Researcher: The target is a helix-turn-helix DNA binding domain protein from Stormageddonvirus: MTTTTEPKKPPRFATGALVAHNLRRLRTETGMSQKDFSDLCHASGLAWSPARMSNAETNAVPVNAIHELVALRDLLSKLLDRHVSLDEFFEPVPDGEPDLA

The starting binder is a nanobody, numbered sequentially along its chain: QVQLQESGGGLVQAGGSLRLSCAASERNSRIVLYGWFRQGPGKEREFAAAIKWYTGKTYYADSVKGRFTISRDNDKNTVYLQMNSLKPDDTAVYYCAAGQLEGLKRYDSESDYDYWGQGTQVTVSS

Modeller: Every structure and effect on binding here is a computational prediction, not a measurement.

Researcher: What is your best estimate: does p.Thr55Leu with p.Leu101Val in the binder strengthen, weaken or preserve binding?

Modeller: Strengthens, by this estimate, and this mutant becomes the template. In CDR2, Thr55 only grazes the target, whereas the greasier Leu55 rests on target Leu80. In CDR3, Val101 keeps target Leu40 but gives up packing against Leu75 and Lys78. The backbones of binder Val101 and Glu102 now hydrogen-bond to that lysine. Either mutation could be responsible.

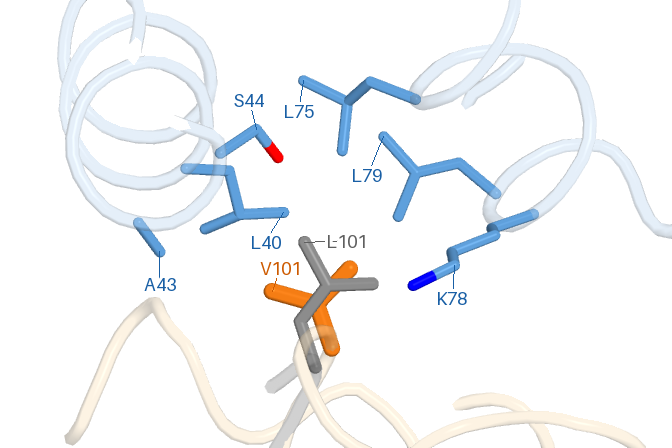
p.Leu101Val near target Leu40, Leu75 and Lys78, with the old side chain gray, the new one orange and target residues blue. The close-ups each come from a single predicted structure, whose polar contacts are dashed; the discussion ignores those that don't recur across predictions.

Researcher: Would p.Leu55Phe, p.Lys57Ser and p.Lys105Pro be a gain or a loss for binding?

Modeller: A large predicted loss. Phe55 retains target Leu80 and adds contacts with Thr30 and Asp81, but Ser57 reduces a salt bridge with target Asp81 to a hydrogen bond. Both CDR3 backbone bonds to target Lys78 disappear, possibly because proline restricts the loop's shape.

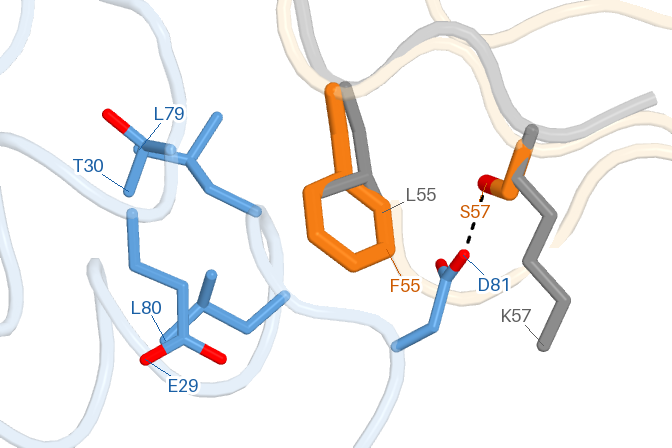
p.Leu55Phe and p.Lys57Ser near target Thr30, Leu80 and Asp81.

Researcher: Does the mutant with p.Leu55Phe and p.Tyr59Phe bind more tightly than the template?

Modeller: No, predicted binding is weaker. Phe55 still lies against target Leu80 and gains a backbone bond to Thr30. Lacking the hydroxyl, Phe59 touches target Asp81 without hydrogen-bonding to it, and binder Glu102 loses its bond to target Lys78. Those losses may outweigh the new contacts.

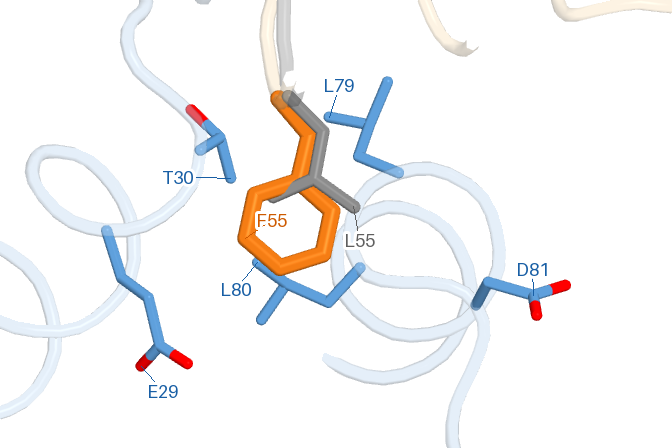
p.Leu55Phe beside target Thr30, Leu80 and Asp81.

Researcher: Do p.Leu55Phe, p.Tyr59Phe and p.Lys105Pro make the association less stable?

Modeller: Yes, it is predicted to be far less stable. No reliable pose emerges, so the new contacts are unknown. Only Pro105 separates this binder from the previous mutant, which points to a cost of proline, even though Lys105 has no steady target contact in the template.

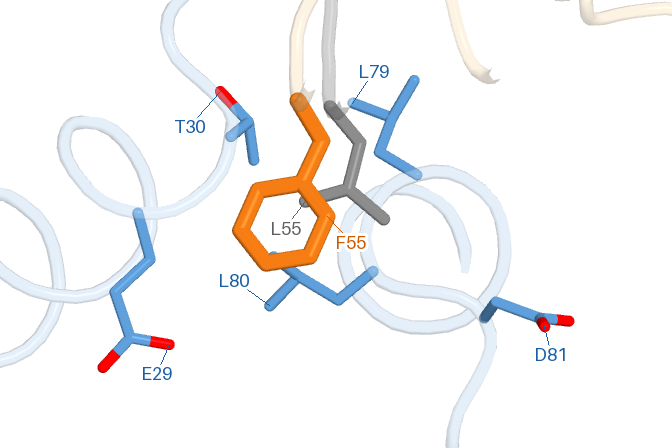
p.Leu55Phe with target Thr30, Leu79 and Leu80.

Researcher: Would you estimate that p.Arg30Ile, p.Leu55Phe and p.Tyr59Phe strengthen, weaken or preserve binding?

Modeller: They weaken it greatly, by this estimate. In CDR1, Ile30 covers target Leu40 and Ala43 as arginine does. However, Phe55 moves from target Leu80 toward Glu29 and Thr30, Phe59 hardly reaches target Asp81, and both backbone bonds to target Lys78 go. Ile30 worsens the phenylalanine pair, though its own contacts don't explain why.

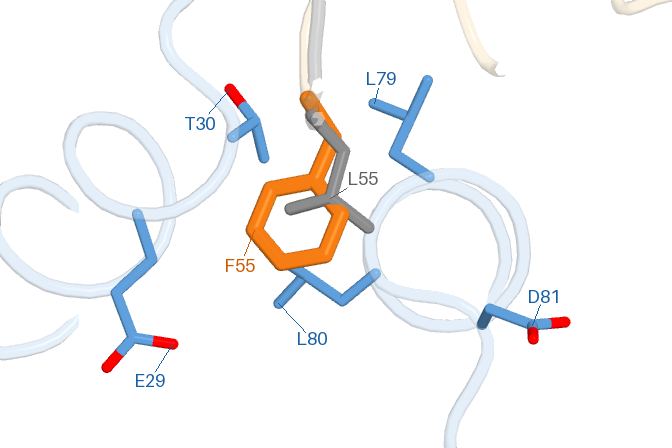
p.Leu55Phe near target Glu29, Thr30 and Leu80.

Researcher: Is p.Tyr59Phe with p.Lys105Pro a gain or a loss?

Modeller: A large loss, as modelled. Phe59 gives up the hydrogen bond to target Asp81. Pro105 makes no lasting contact, yet both CDR3 backbone bonds to target Lys78 vanish, again suggesting an effect on loop shape.

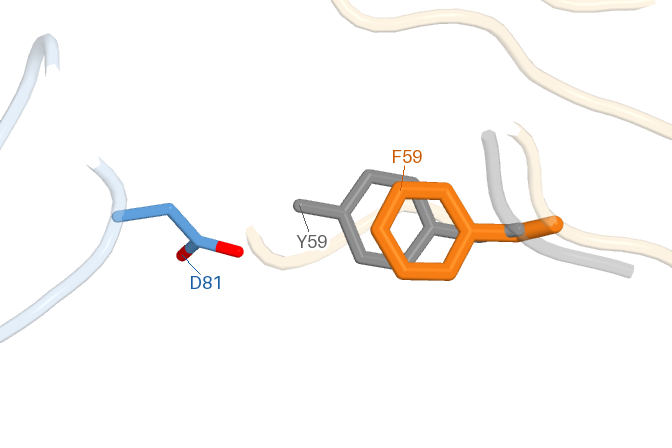
p.Tyr59Phe beside target Asp81.

Researcher: With p.Ser29Val, p.Lys57Asn and p.Val101Asp, does the binder hold more tightly?

Modeller: No, computed binding is far weaker, with no dependable pose. Valine cannot make Ser29's side-chain hydrogen bond to target Asp39, asparagine cannot form a salt bridge with target Asp81, and aspartate puts a charge where Val101 meets target Leu40. Any of these could hurt.

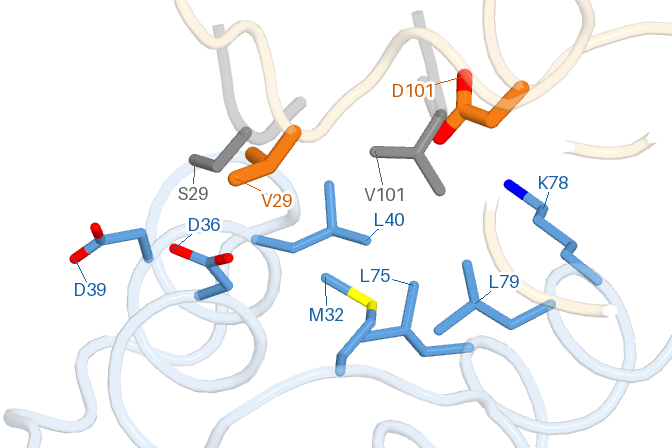
p.Val101Asp and p.Ser29Val among target Asp36, Asp39, Leu40 and Lys78.

Researcher: Do p.Arg30Tyr and p.Tyr54Arg destabilize the association?

Modeller: Yes, severely in the prediction, and the binder cannot be placed with confidence. In the template, Arg30 lies on target Leu40 and Ala43, and Tyr54 on target Met32 and Asp36. The swaps may disturb either patch, but there are no new contacts to tell.

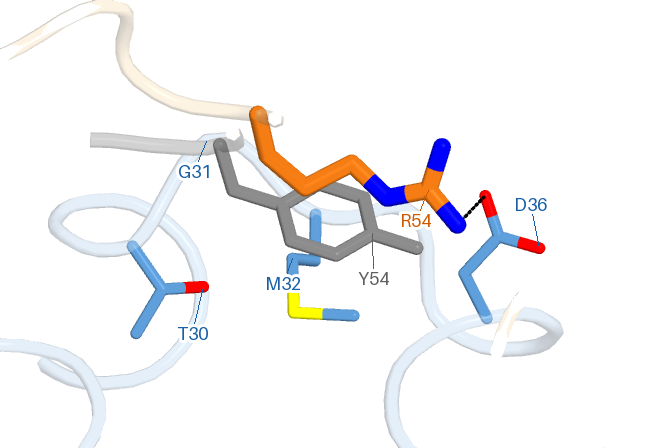
p.Tyr54Arg near target Met32 and Asp36.

Researcher: What is your estimate for p.Ser29Glu with p.Leu55Tyr: stronger, weaker or preserved binding?

Modeller: Weaker, by this estimate. Glu29 replaces serine's hydrogen bond to target Asp39 with a nearby negative charge, which probably repels it. Tyr55 keeps the contact with target Leu80, while binder Tyr54 slips off target Asp36.

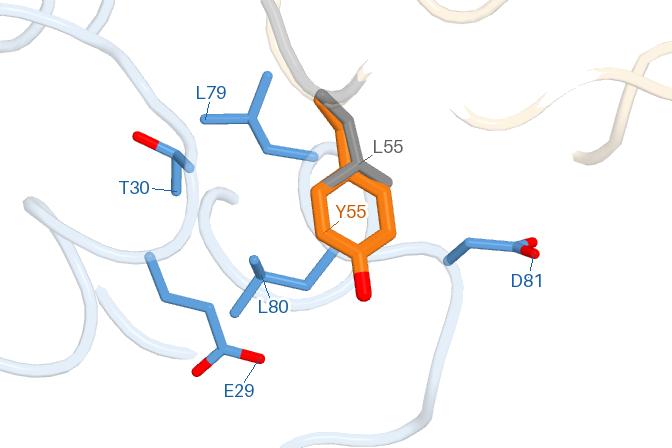
p.Leu55Tyr beside target Thr30, Leu80 and Asp81.

Researcher: Would p.Arg30Val with p.Tyr59Phe be a gain or a loss?

Modeller: Neither, as predicted, so the template stays. Val30 still covers target Leu40 and Ala43, suggesting that this contact needs no charge. Phe59 lets go of target Asp81 and binder Leu55 leaves target Leu80. Perhaps in compensation, binder Tyr54 hydrogen-bonds to target Asp36 and binder Leu104 meets target Leu79.

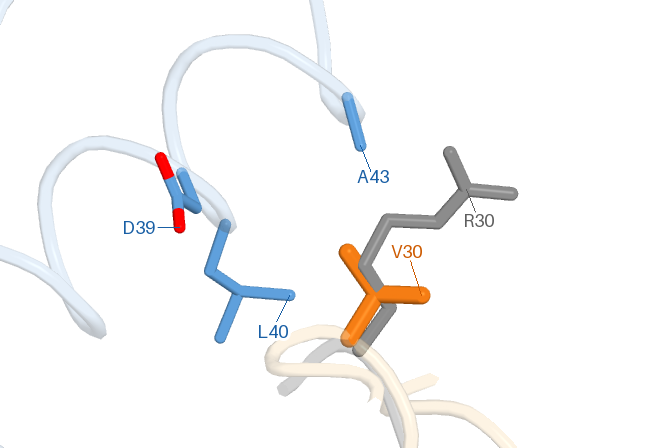
p.Arg30Val near target Leu40 and Ala43.

Researcher: Does the mutant with p.Ser29Asn and p.Tyr54Arg bind more tightly?

Modeller: No, it is expected to bind far more weakly. Asn29 hydrogen-bonds to target Asp36 instead of Asp39. Arg54 keeps target Met32 and bonds to the Gly31 backbone, but lacks tyrosine's contact with Asp36. Binder Val101 also leaves target Leu40. Both Arg54 mutants fare badly, hinting that the ring matters, though neither isolates it.

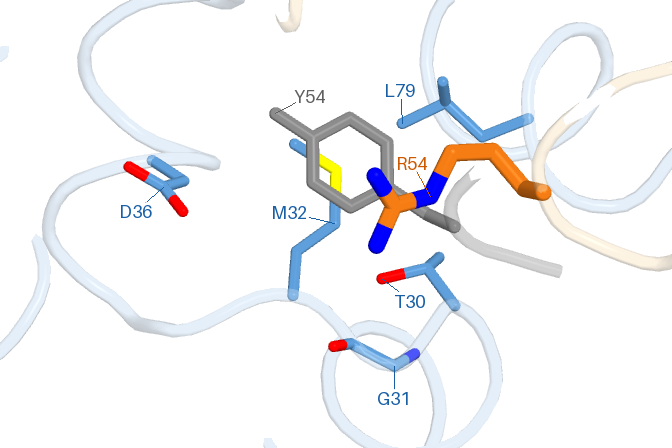
p.Tyr54Arg with target Gly31, Met32 and Asp36.

Researcher: Do p.Ser29Leu and p.Glu102Tyr make the complex less stable?

Modeller: Yes, modelled stability falls. Leu29 sits against target Asp36 and Asp39 with no hydroxyl to offer, probably a poor match for two carboxylates. Tyr102 bonds to the backbone of target Ala43 and touches Ser44, but loses the bond to Lys78.

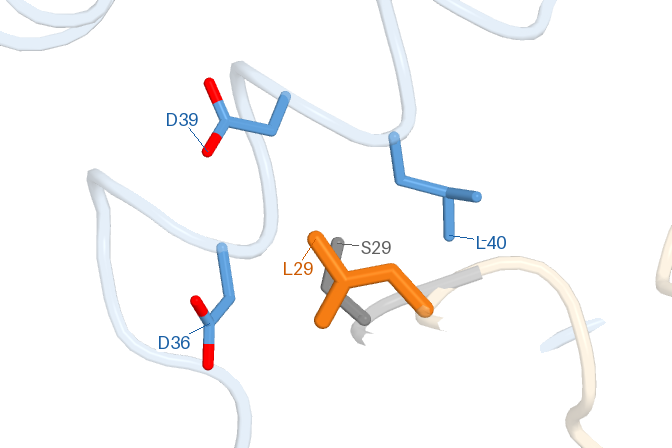
p.Ser29Leu beside target Asp36 and Asp39.

Researcher: By your estimate, do p.Lys52His, p.Tyr59Thr and p.Leu104Asp strengthen, weaken or preserve binding?

Modeller: They weaken it sharply, by this estimate, leaving no trustworthy pose. In the template, Lys52 forms a salt bridge and Tyr59 a hydrogen bond with target Asp81. Mostly neutral histidine and short threonine may sustain neither. Binder Leu104 only brushes target Lys78, so the aspartate's role is unclear.

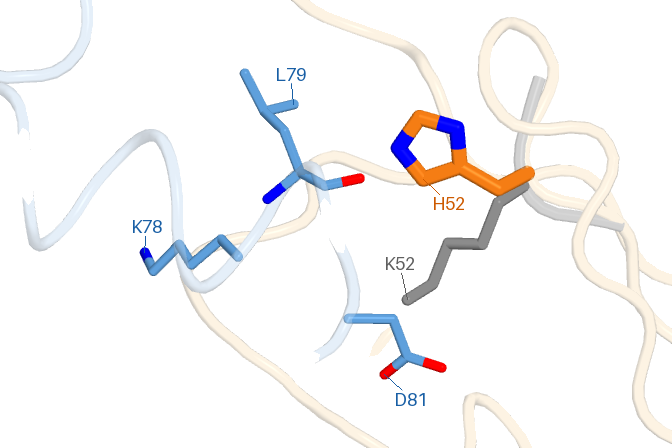
p.Lys52His, laid onto the template's pose, near target Lys78, Leu79 and Asp81.

Researcher: Is p.Ser29Tyr with p.Tyr59Phe a gain or a loss?

Modeller: A large computed loss. Tyr29 leans on target Asp39 and Leu40 without serine's hydrogen bond, and Phe59 drops the bond to target Asp81. Since Phe59 is tolerated alongside Val30 in the binder, suspicion falls more on the bulky ring at position 29.

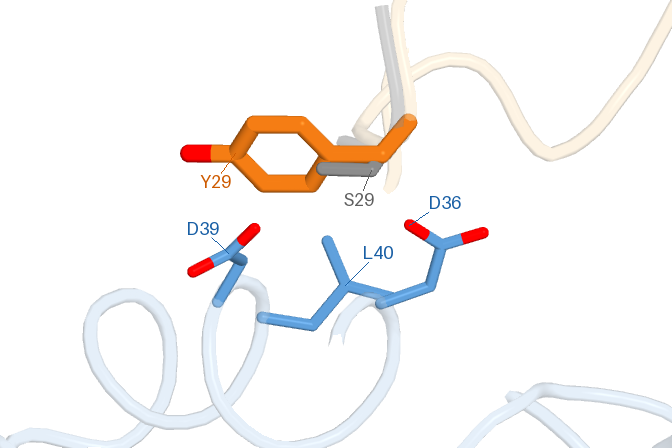
p.Ser29Tyr near target Asp36, Asp39 and Leu40.

Researcher: Do p.Arg30Ile, p.Lys57Ser and p.Asp112Gln give tighter binding than the template?

Modeller: Yes, predicted binding is tighter, and this becomes the template. Ile30 keeps target Leu40 and Ala43, Ser57 trades the salt bridge with target Asp81 for a hydrogen bond, and binder position 112 still has no steady contact. Binder Ser29 adds a hydrogen bond to target Asp36, while binder Val32 and Leu55 gain packing on target Leu40 and Asp81 respectively. That may offset losing both backbone bonds to target Lys78. Ile30 and Ser57 also occur in poorer binder mutants, so context seems to matter.

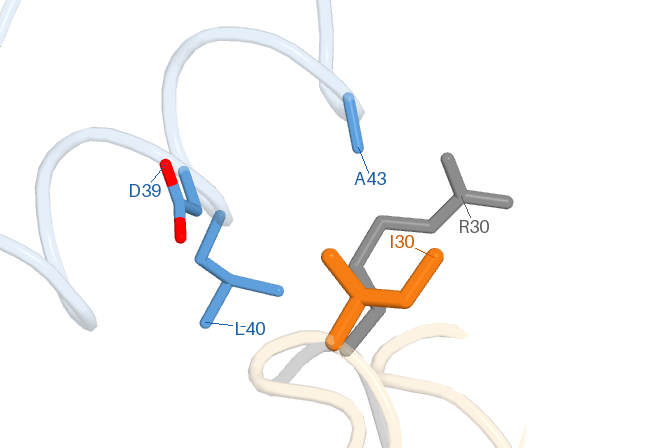
p.Arg30Ile beside target Leu40 and Ala43.

Researcher: Do p.Ser29Arg, p.Ser57Lys and p.Tyr59Leu make the association less stable?

Modeller: Yes, far less stable, as modelled. Arg29 forms salt bridges with target Asp36 and Asp39 but approaches the like-charged Lys35. Binder Lys57 regains its bridge to target Asp81, while Leu59 loses that partner and binder Leu55 comes away from target Leu80 and Asp81. Added salt bridges apparently do not cover these costs.

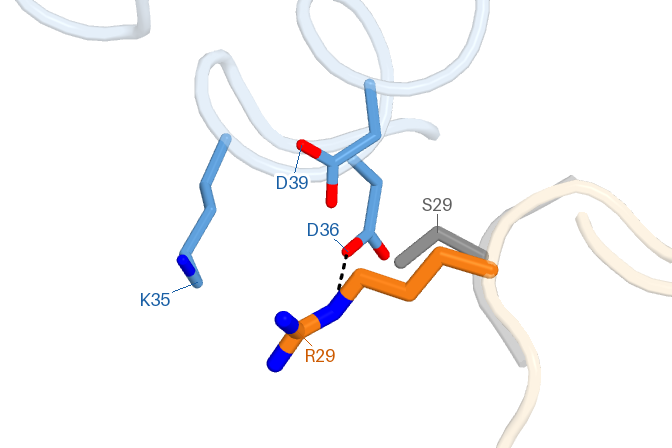
p.Ser29Arg among target Lys35, Asp36 and Asp39.

Researcher: What is your best estimate of binding with p.Ser29Pro, p.Tyr54Val and p.Tyr59Thr?

Modeller: It weakens, by this estimate. Pro29 touches target Asp36 and Asp39 but cannot donate serine's hydrogen bonds. Val54 meets target Thr30 and Leu79 instead of Gly31, Met32 and Asp36. Neither Thr59 nor Ser57 of the binder bonds to target Asp81, so both acidic sites seem less well served.

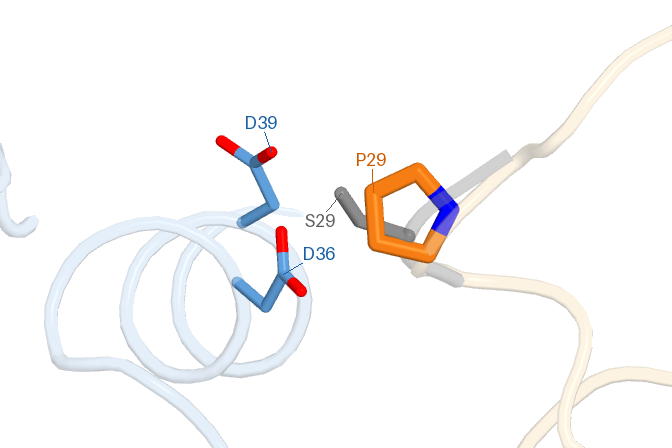
p.Ser29Pro beside target Asp36 and Asp39.

Researcher: Would p.Tyr59Phe, p.Leu104Ala and p.Ser109Arg be a gain or a loss?

Modeller: A predicted gain, making this the template. The mutated residues' contacts don't explain it: Phe59 loses the bond to target Asp81, Ala104 gives up most of leucine's packing on target Lys78 and Leu79, and position 109 has no steady contact either way. The smaller alanine may let neighbours settle, since binder Val101 reaches target Leu79, binder Lys105 bonds to the backbone of target Ser77, and binder Leu55 makes a backbone bond with target Thr30.

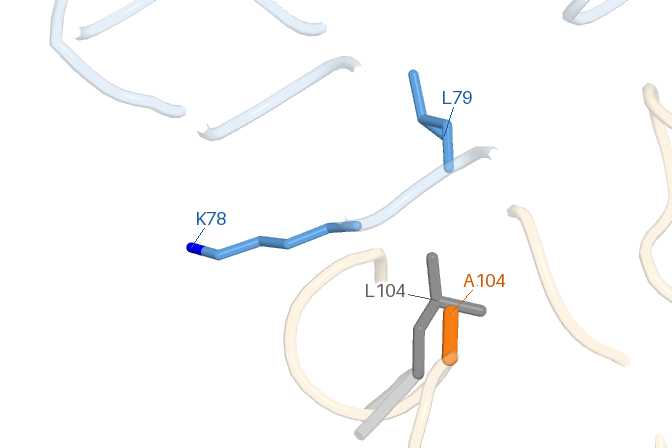
p.Leu104Ala near target Lys78 and Leu79.

Researcher: Which design is best overall?

Modeller: This last template, which has a confidently modelled interface and is predicted to bind far better than the start. It carries p.Arg30Ile, p.Thr55Leu, p.Lys57Ser, p.Tyr59Phe, p.Leu101Val, p.Leu104Ala, p.Ser109Arg and p.Asp112Gln: QVQLQESGGGLVQAGGSLRLSCAASERNSIIVLYGWFRQGPGKEREFAAAIKWYLGSTFYADSVKGRFTISRDNDKNTVYLQMNSLKPDDTAVYYCAAGQVEGAKRYDRESQYDYWGQGTQVTVSS

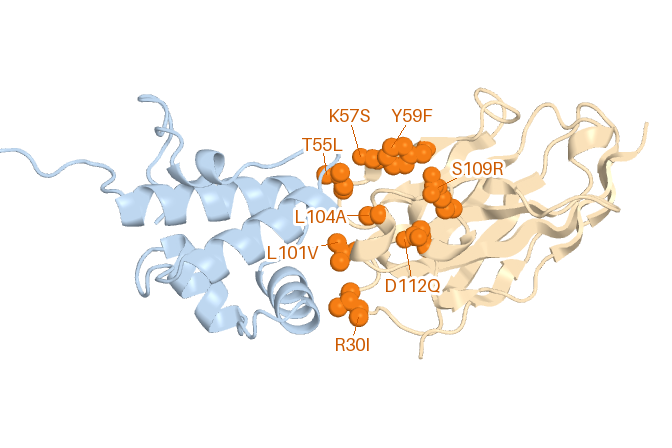
The whole final complex, with the target pale blue, the binder pale orange and side chains that differ from the start as orange spheres.

Researcher: What does this target want from a binder?

Modeller: The predictions favor aliphatic side chains on its hydrophobic helical surface: binder Ile30, Val32 and Val101 together cover target Leu40, Ala43, Leu75 and Leu79. Nearby, they favor binder Leu55 against target Leu80 and the ring of binder Tyr54 against target Met32 and Asp36.

The acidic sites take polar partners. The binder's small Ser29 hydrogen-bonds to target Asp36 and Asp39, and its Lys52 and Ser57 engage target Asp81, where the hydroxyl of binder Tyr59 can be spared in some backgrounds. Binder Lys105 adds contacts with target Ser77 and Lys78.

In the binder, the predictions disfavor replacing Ser29, an aromatic ring at 55, arginine at 54 and proline at 105, and more tentatively aspartate at 101 or 104. Every mutant combines mutations, so these preferences are inferences that may shift with the surrounding sequence.